The starting design was a minibinder of 65 residues that laid three of its four helices against a LysM peptidoglycan-binding domain-containing protein from Oceanithermus sp. All structures and effects on binding described here were computed with a model, not measured.

Target sequence, possibly one domain of the protein: MKTFALGVLLVLGGALAGSYRVQPGDTLWRIAVSHDVDLTVLLLLNPEAAGGLKAGTELRLPERHRVAKGETLWRIARRYGTDVATLKRLNGLQSDALAVGQELWVPPAPAASASLCRPLRRFR

Starting binder sequence: MAEKYIKHLKNLIKKTDSPKFKAFLEDFVKKIEAGEFSSEEEIERYFDEEFEANGFMPDLLAIAA

Modelled complex:
């Protein structure tokens, strides 16, 4: 018996963390509503989509971040693999000032960075 | 059910400086509230069709600028 067990992996569209694979018939509006993300932020993260969505391409889905006490835009930008200018543009910010509890749109965290930082020693 | 569409439309209304786009969005909210659509698919199709027909992409990009 040769290797002909085709593993049928049922991949639900948009199941990958931080991204969504465009399905036939999708529009930015439908994706934004179904994922509860701001349409303008979605477009900012995926500027190529302004010319039309192509099925099978991957969209970066924005995430929400609640500002903690003592956080700065620079620290938040570093956490999410972006820069202060991008955060300000995504959120329409005029200055670097943040309020504790303020909700920000952020790009999805880099999967490799997040994994490496969190679980240093699981079996201690 | 229809509240998620109204939420997203109101977010755009708050952001746009385009009178034509804003008027479309406000009218669309009123239509949803009046029960003019019988399904979520009708709501979604209405936005997609009117957005394309009126060429609102530049107005959306202007918000993002």
């Amino acid at each position: 018996m040769k290797t002909f067990a085709l593993g049928v992996l049922l991949v639900l569209g948009g199941a990958l963390a931080g991204s969504y694979r465009v399905q036939p018939g999708d529009t930015l509006w439908r994706i934004a509503v179904s994922h509860d993300v701001d349409l303008t932020v979605l477009l900012l993260l995926n500027p190529e989509a302004a010319g039309g969505l192509k099925a099978g391409t991957e969209l970066r889905l924005p995430e929400r971040h609640r500002v903690a006490k003592g956080e700065t835009l620079w620290r938040i930008a570093r956490r999410y693999g972006t820069d202060v200018a991008t955060l300000k543009r995504l959120n329409g910010l005029q200055s670097d000032a943040l309020a504790v509890g303020q909700e920000l749109w952020v790009p999805p965290a880099p999967a490799a960075s997040a994994s490496l930082c969190r679980p240093l020693r699981r079996f201690r | 059910m229809a509240e998620k569409y109204i939420k997203h439309l109101k977010n755009l209304i708050k952001k746009t400086d385009s009178p034509k786009f804003k008027a479309f969005l406000e009218d669309f909210v009123k239509k949803i509230e009046a029960g003019e659509f019988s399904s979520e698919e009708e709501i979604e199709r209405y936005f997609d069709e009117e957005f394309e027909a009126n060429g609102f992409m530049p107005d959306l990009l202007a918000i993002a600028a």

Binder helices 1 and 3 surrounded the target's Trp29 with Tyr5, His8, Leu9 and Phe47. Nearby, the binder's Lys7 and Lys15 formed salt bridges with the target's Asp36 and Asp38, while binder Glu41 and Asp48 paired with target Arg30. Helix 4 covered a largely nonpolar patch made of target Leu39, Thr40, Leu43, Leu44 and Ala50. Each variant was built on, and compared with, the best design up to that point, called the template.

The first variant combined Tyr5Gln with Phe24Trp and came out ahead in the prediction. In helix 1, glutamine rested against target Trp29 and Val33, as tyrosine had. Position 24, in helix 2, had no lasting contact with the target before or after. The contacts did not reveal which substitution helped, and both passed into the template.

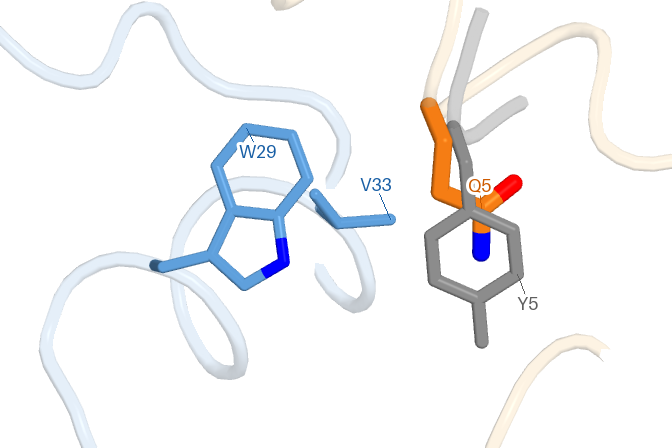
Tyr5Gln beside target Trp29 and Val33, with the old side chain in gray, the new one in orange and target residues in blue. Here and below, any dashes link polar atoms that lie close in one sampled model; the text goes by what most predictions agree on, which may be fewer bonds.

With Lys7Arg, Leu60Ile and Ala65Ile, predicted affinity was lower. Arginine preserved the salt bridge to target Asp36, but Ile60 in helix 4 reached only target Leu43, whereas leucine had also covered Leu39. The binder's terminal residue lost a glancing contact with target Arg89. Poorer coverage of the nonpolar patch was a plausible cause, though it was not tested alone.

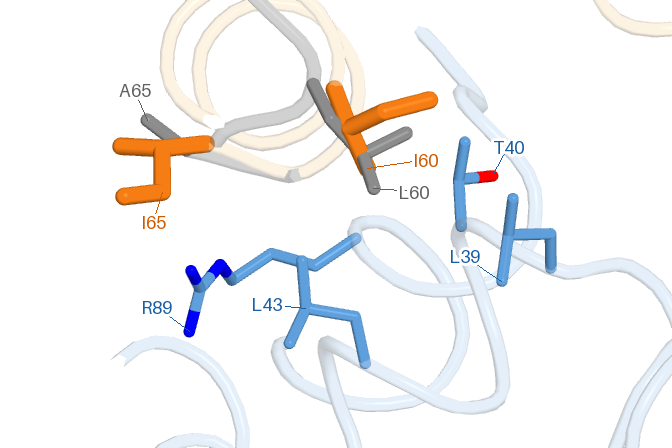
Leu60Ile and Ala65Ile with target Leu39, Thr40, Leu43 and Arg89.

Computed binding went down sharply with Gln5Glu, Asp48Gly and Leu61Arg. Position 5 kept its neighbors, but glycine in helix 3 gave up the aspartate's hydrogen bond to target Thr27 and its salt bridge to Arg30. The bridge from binder Glu41 disappeared too, and Arg61 retained target Ala50 while losing Leu43. Both the polar and nonpolar parts of the interface appeared to suffer.

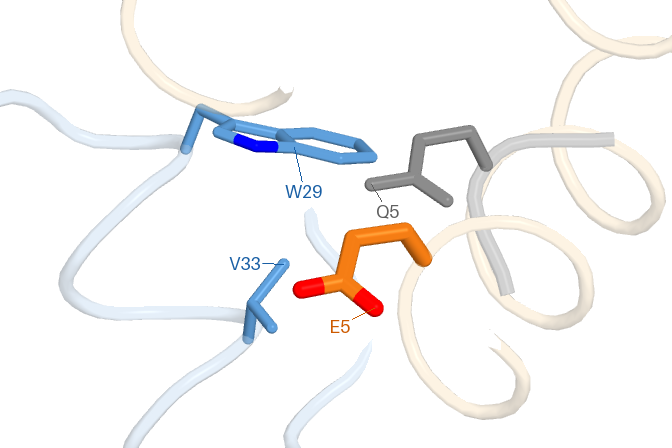
Gln5Glu beside target Trp29 and Val33.

Arg45Ile, alone in helix 3, was computed to be unfavorable. The arginine had only grazed target Arg30, and isoleucine made no persistent contact, so the interface offered little explanation.

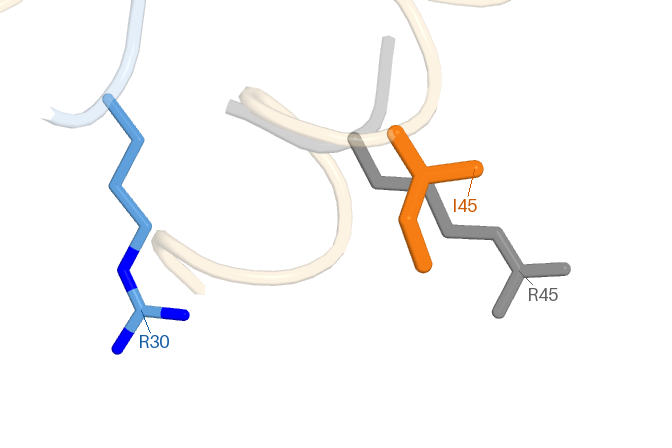
Arg45Ile near target Arg30.

A variant carrying Gln5Tyr, Glu41Lys and Ala65Met came out behind in the prediction. The restored tyrosine lay against target Trp29 and Val33, like the glutamine it replaced, and Met65 lost the faint contact with target Arg89. Lysine at binder position 41 removed a salt bridge to target Arg30. Either that charge reversal or the return to tyrosine could have contributed.

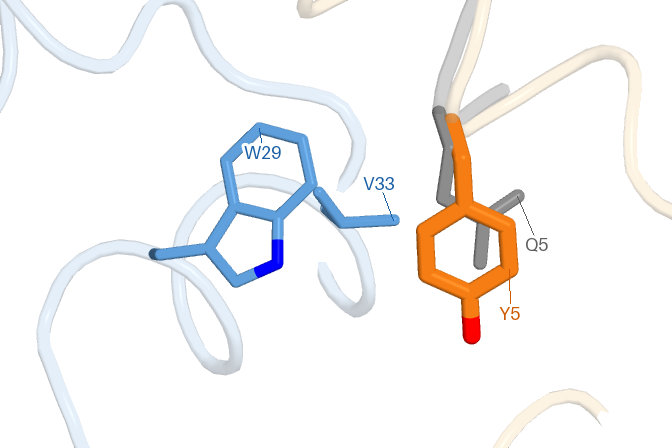
Gln5Tyr with target Trp29 and Val33.

Leu9Ile left predicted affinity essentially unchanged. Both isomers leaned on target Trp29 from helix 1, suggesting that this contact tolerated a shift in branching. The template kept leucine.

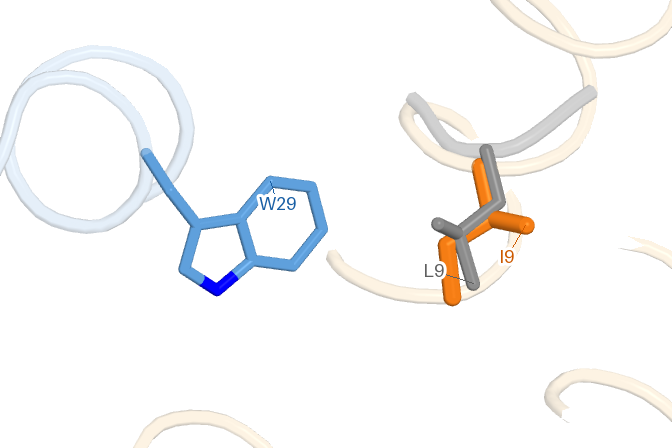
Leu9Ile next to target Trp29.

Together, Arg45Asp, Leu60Lys and Ile63Ala were computed to be strongly unfavorable. The binder could not be placed reliably, so its new contacts were unknown. In the template, Arg45 had been peripheral, whereas Leu60 had covered target Leu39 and Leu43 and Ile63 had met target Thr40. Putting a charge against the leucines while shortening a neighboring side chain probably undermined the packing of helix 4.

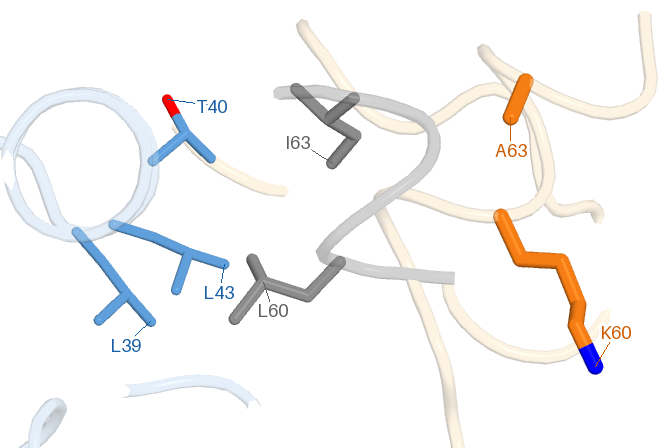
Leu60Lys and Ile63Ala, overlaid on the template's pose, with target Leu39, Thr40 and Leu43.

The combination of Leu12Tyr, Glu44Phe and Ala64Val finished about level with the template in the prediction. Tyr12 kept target Leu39 and added packing and a hydrogen bond to Trp29. Phe44 extended its reach from target Trp29 and Arg30 to Val33, and Val64 gained target Thr40 but lacked the earlier backbone hydrogen bond to Arg89. Elsewhere, binder His8 lost contact with target Trp29, and binder Lys15 lost its hydrogen bond to target Thr40. Gains and losses may have cancelled, and the variant was set aside.

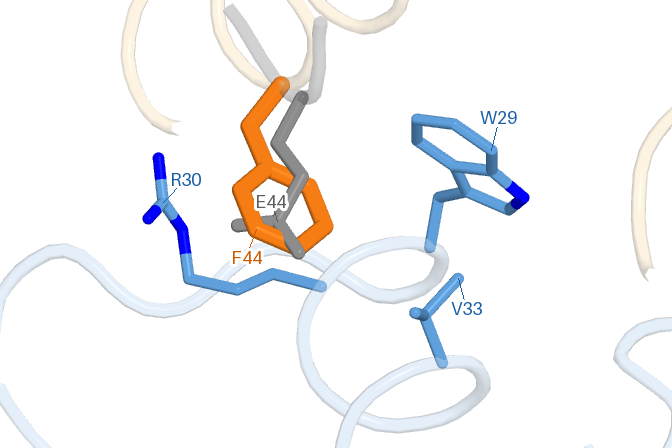
Glu44Phe among target Trp29, Arg30 and Val33.

Predicted affinity was much lower with Glu41Tyr alone. The glutamate had formed a salt bridge from helix 3 to target Arg30, and tyrosine found no stable partner on the target. The lost charge pair may have mattered in this template, but its effect could not be separated from that of introducing a bulky ring.

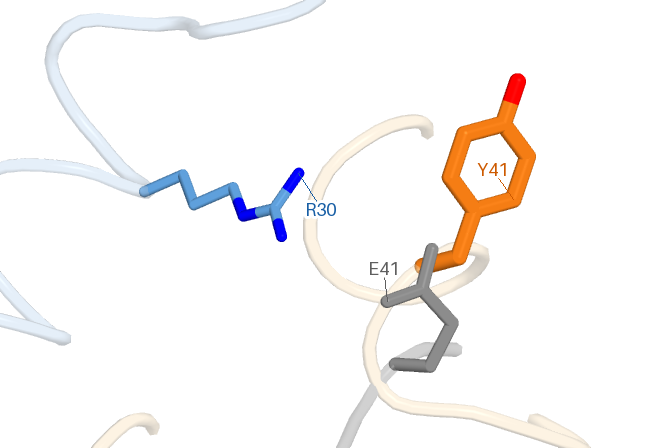
Glu41Tyr and target Arg30.

Computed binding went up with Glu44Asn alone. Like the glutamate, this helix 3 asparagine lay against target Trp29 and Arg30, but it also formed a hydrogen bond to Trp29. Binder His8 gained contact with target Ala32 as well. The shorter, neutral side chain apparently placed its polar group better beside the tryptophan, and Asn44 joined the template.

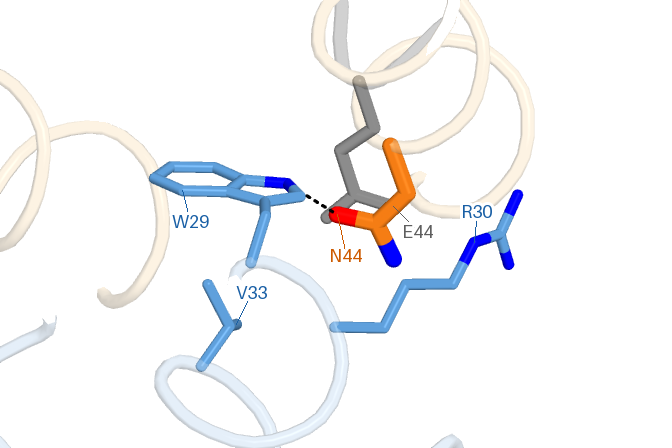
Glu44Asn among target Trp29, Arg30 and Val33.

Pairing Leu9Arg with Phe47Trp put the variant far behind in the prediction. Both new side chains still touched target Trp29, but the arrangement around it changed. Binder Asn44 lost its hydrogen bond to that residue, and binder Gln5 exchanged packing for a hydrogen bond. A charge and a larger ring together may have disturbed a closely fitted pocket.

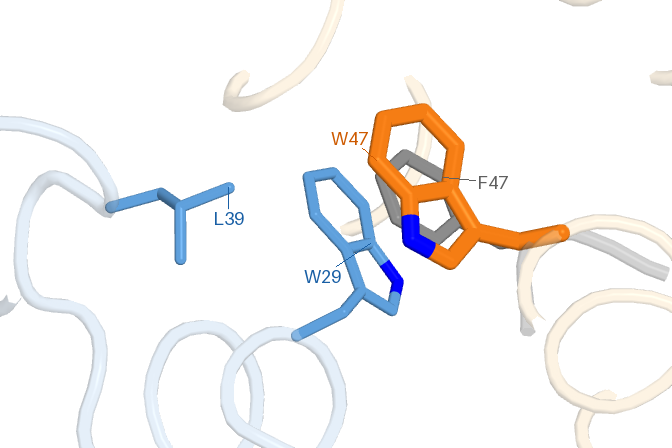
Phe47Trp with target Trp29 and Leu39.

Glu41Leu with Leu61Ile made little difference to computed binding and was not adopted. Leu41 gave up the salt bridge to target Arg30, while Ile61 kept target Ala50 but lost Leu43. The bridge was therefore dispensable in this setting, and its loss was an incomplete explanation for Glu41Tyr. Leucine may have been easier to accommodate than tyrosine, or Asn44 or Ile61 may have compensated.

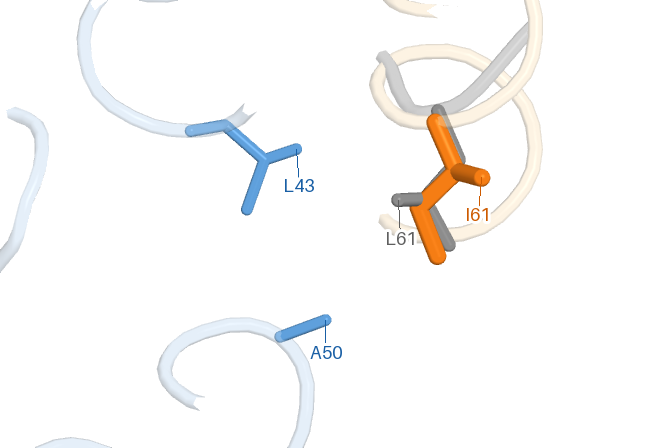
Leu61Ile with target Leu43 and Ala50.

For Asn11Arg with Arg45Trp, predicted affinity stayed about the same. Binder Asn11 had just brushed target Asp38, and the arginine came near the like charge of target Arg64 without gaining a salt bridge. Trp45, like its predecessor, only skimmed target Arg30. Neither substitution was kept.

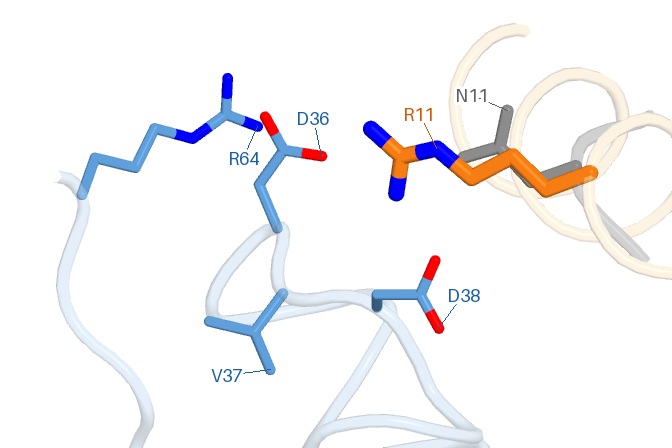
Asn11Arg near target Asp36, Val37, Asp38 and Arg64.

The set Phe47Gln, Leu60Met and Leu61Pro drove computed binding steeply down. Gln47 still met target Trp29, though without an aromatic face, and Met60 retained target Leu39 and Leu43. Pro61 lost the leucine's contacts with target Leu43 and Ala50. Because proline cannot donate a backbone hydrogen bond, it may also have strained helix 4, but the missing phenyl ring was an equally plausible cause.

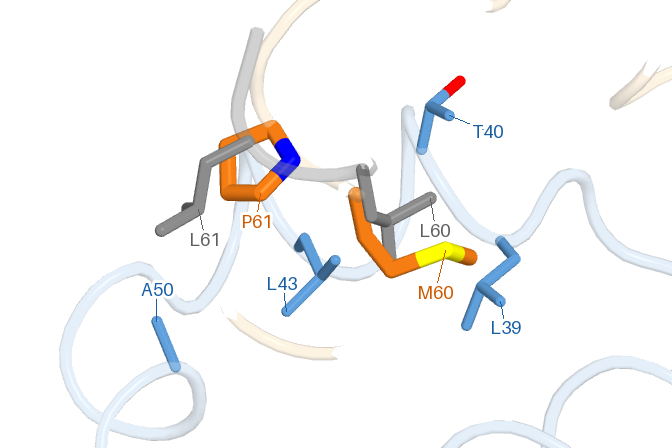
Leu60Met and Leu61Pro with target Leu39, Thr40, Leu43 and Ala50.

His8Tyr, Lys14Arg and Ala64Val were jointly computed to be favorable. In helix 1, histidine had hydrogen-bonded to the target backbone at Ala32 and Val37. Tyrosine stayed against target Trp29 and Asp36 but shifted its other packing from Ala32 and Val33 to Val37 and Asp38. It formed hydrogen bonds to the target backbone at Asp36 and Val37 and to the side chains of Asp36 and Arg64. Binder Asn11 also gained a hydrogen bond to target Asp38, while binder position 14 remained outside the interface.

In helix 4, Val64 kept target Leu44 and added packing on Thr40 and a backbone hydrogen bond to Arg89, although binder Met57 lost target Ala50. Tyrosine's longer reach along the target loop offered an attractive explanation, but no variant isolated it. All three substitutions entered the template.

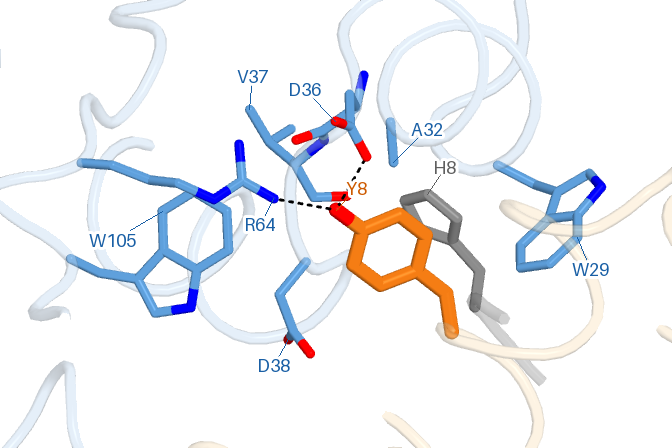
His8Tyr with target Trp29, Ala32, Asp36, Val37, Asp38, Arg64 and Trp105.

Leu9Pro, Asn44Lys and Asp48Glu gave a far lower predicted affinity, and no dependable binding geometry emerged. In the template, Leu9 and Asn44 had flanked target Trp29, and Asp48 had linked target Thr27 and Arg30. A proline within helix 1, a positive charge beside the target arginine and a longer acid at position 48 could each have done harm.

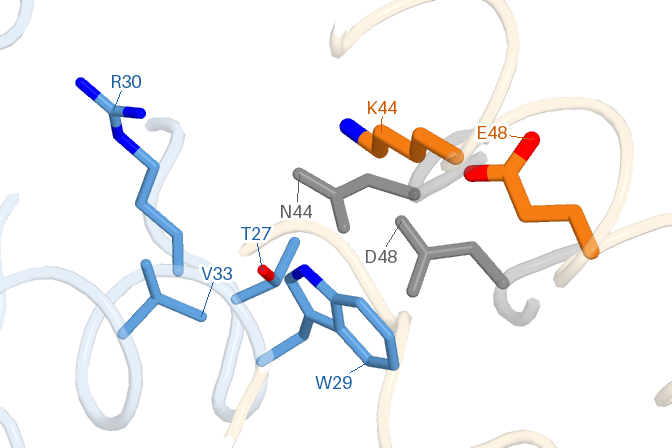
Asn44Lys and Asp48Glu with target Thr27, Trp29, Arg30 and Val33.

The variant with Asn44Glu and Ile63Leu came out far behind in the prediction. Glutamate gained a salt bridge to target Arg30 but lost the hydrogen bond to Trp29, while Leu63 maintained contact with target Thr40. Farther away, binder Lys7 lost its bridge to target Asp36, and binder Tyr8 lost hydrogen bonds to target Arg64 and the Asp36 backbone. The result agreed with the earlier preference for asparagine, although Ile63Leu may have added to the drop.

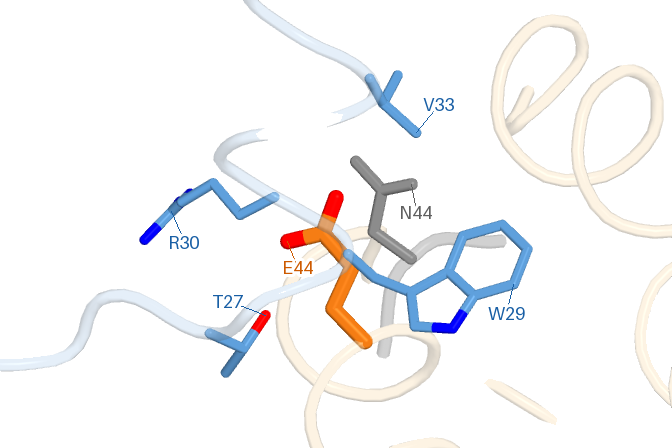
Asn44Glu with target Thr27, Trp29, Arg30 and Val33.

The best design overall carried Tyr5Gln, His8Tyr, Lys14Arg, Phe24Trp, Glu44Asn and Ala64Val. It came out far ahead of the starting design in the prediction, and its interface was modelled with confidence.

Final binder sequence: MAEKQIKYLKNLIRKTDSPKFKAWLEDFVKKIEAGEFSSEEEINRYFDEEFEANGFMPDLLAIVA

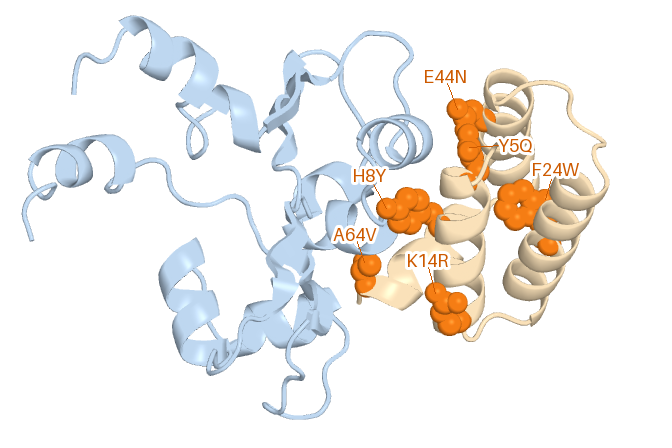
The whole final complex, with the target in pale blue, the binder in pale orange and side chains that differ from the start as orange spheres.

The predictions favored a binder that enclosed target Trp29 with uncharged side chains: glutamine at 5, leucine or isoleucine at 9, phenylalanine at 47 and a hydrogen-bonding asparagine at 44, the only gain traced to a single substitution. Around this center, the preferred design ran Tyr8 along the target's Asp36 to Asp38 loop, met that loop's acids with Lys7 and Lys15, and offered Asp48 to target Thr27 and Arg30. Binder position 41 accepted glutamate or, in one combination, leucine. The target's nonpolar patch was best matched by aliphatic side chains on binder helix 4, namely Leu60, leucine or isoleucine at 61, Ile63 and Val64.

The predictions disfavored tyrosine at binder position 41 and isoleucine at 45 individually. They also disfavored combinations that put proline in the contacting helices, replaced Phe47 or Asp48, or introduced positive charges at 9, 44, 60 or 61. An additional contact or salt bridge did not assure higher predicted affinity when existing interactions around target Trp29 and the adjoining loop were lost in exchange.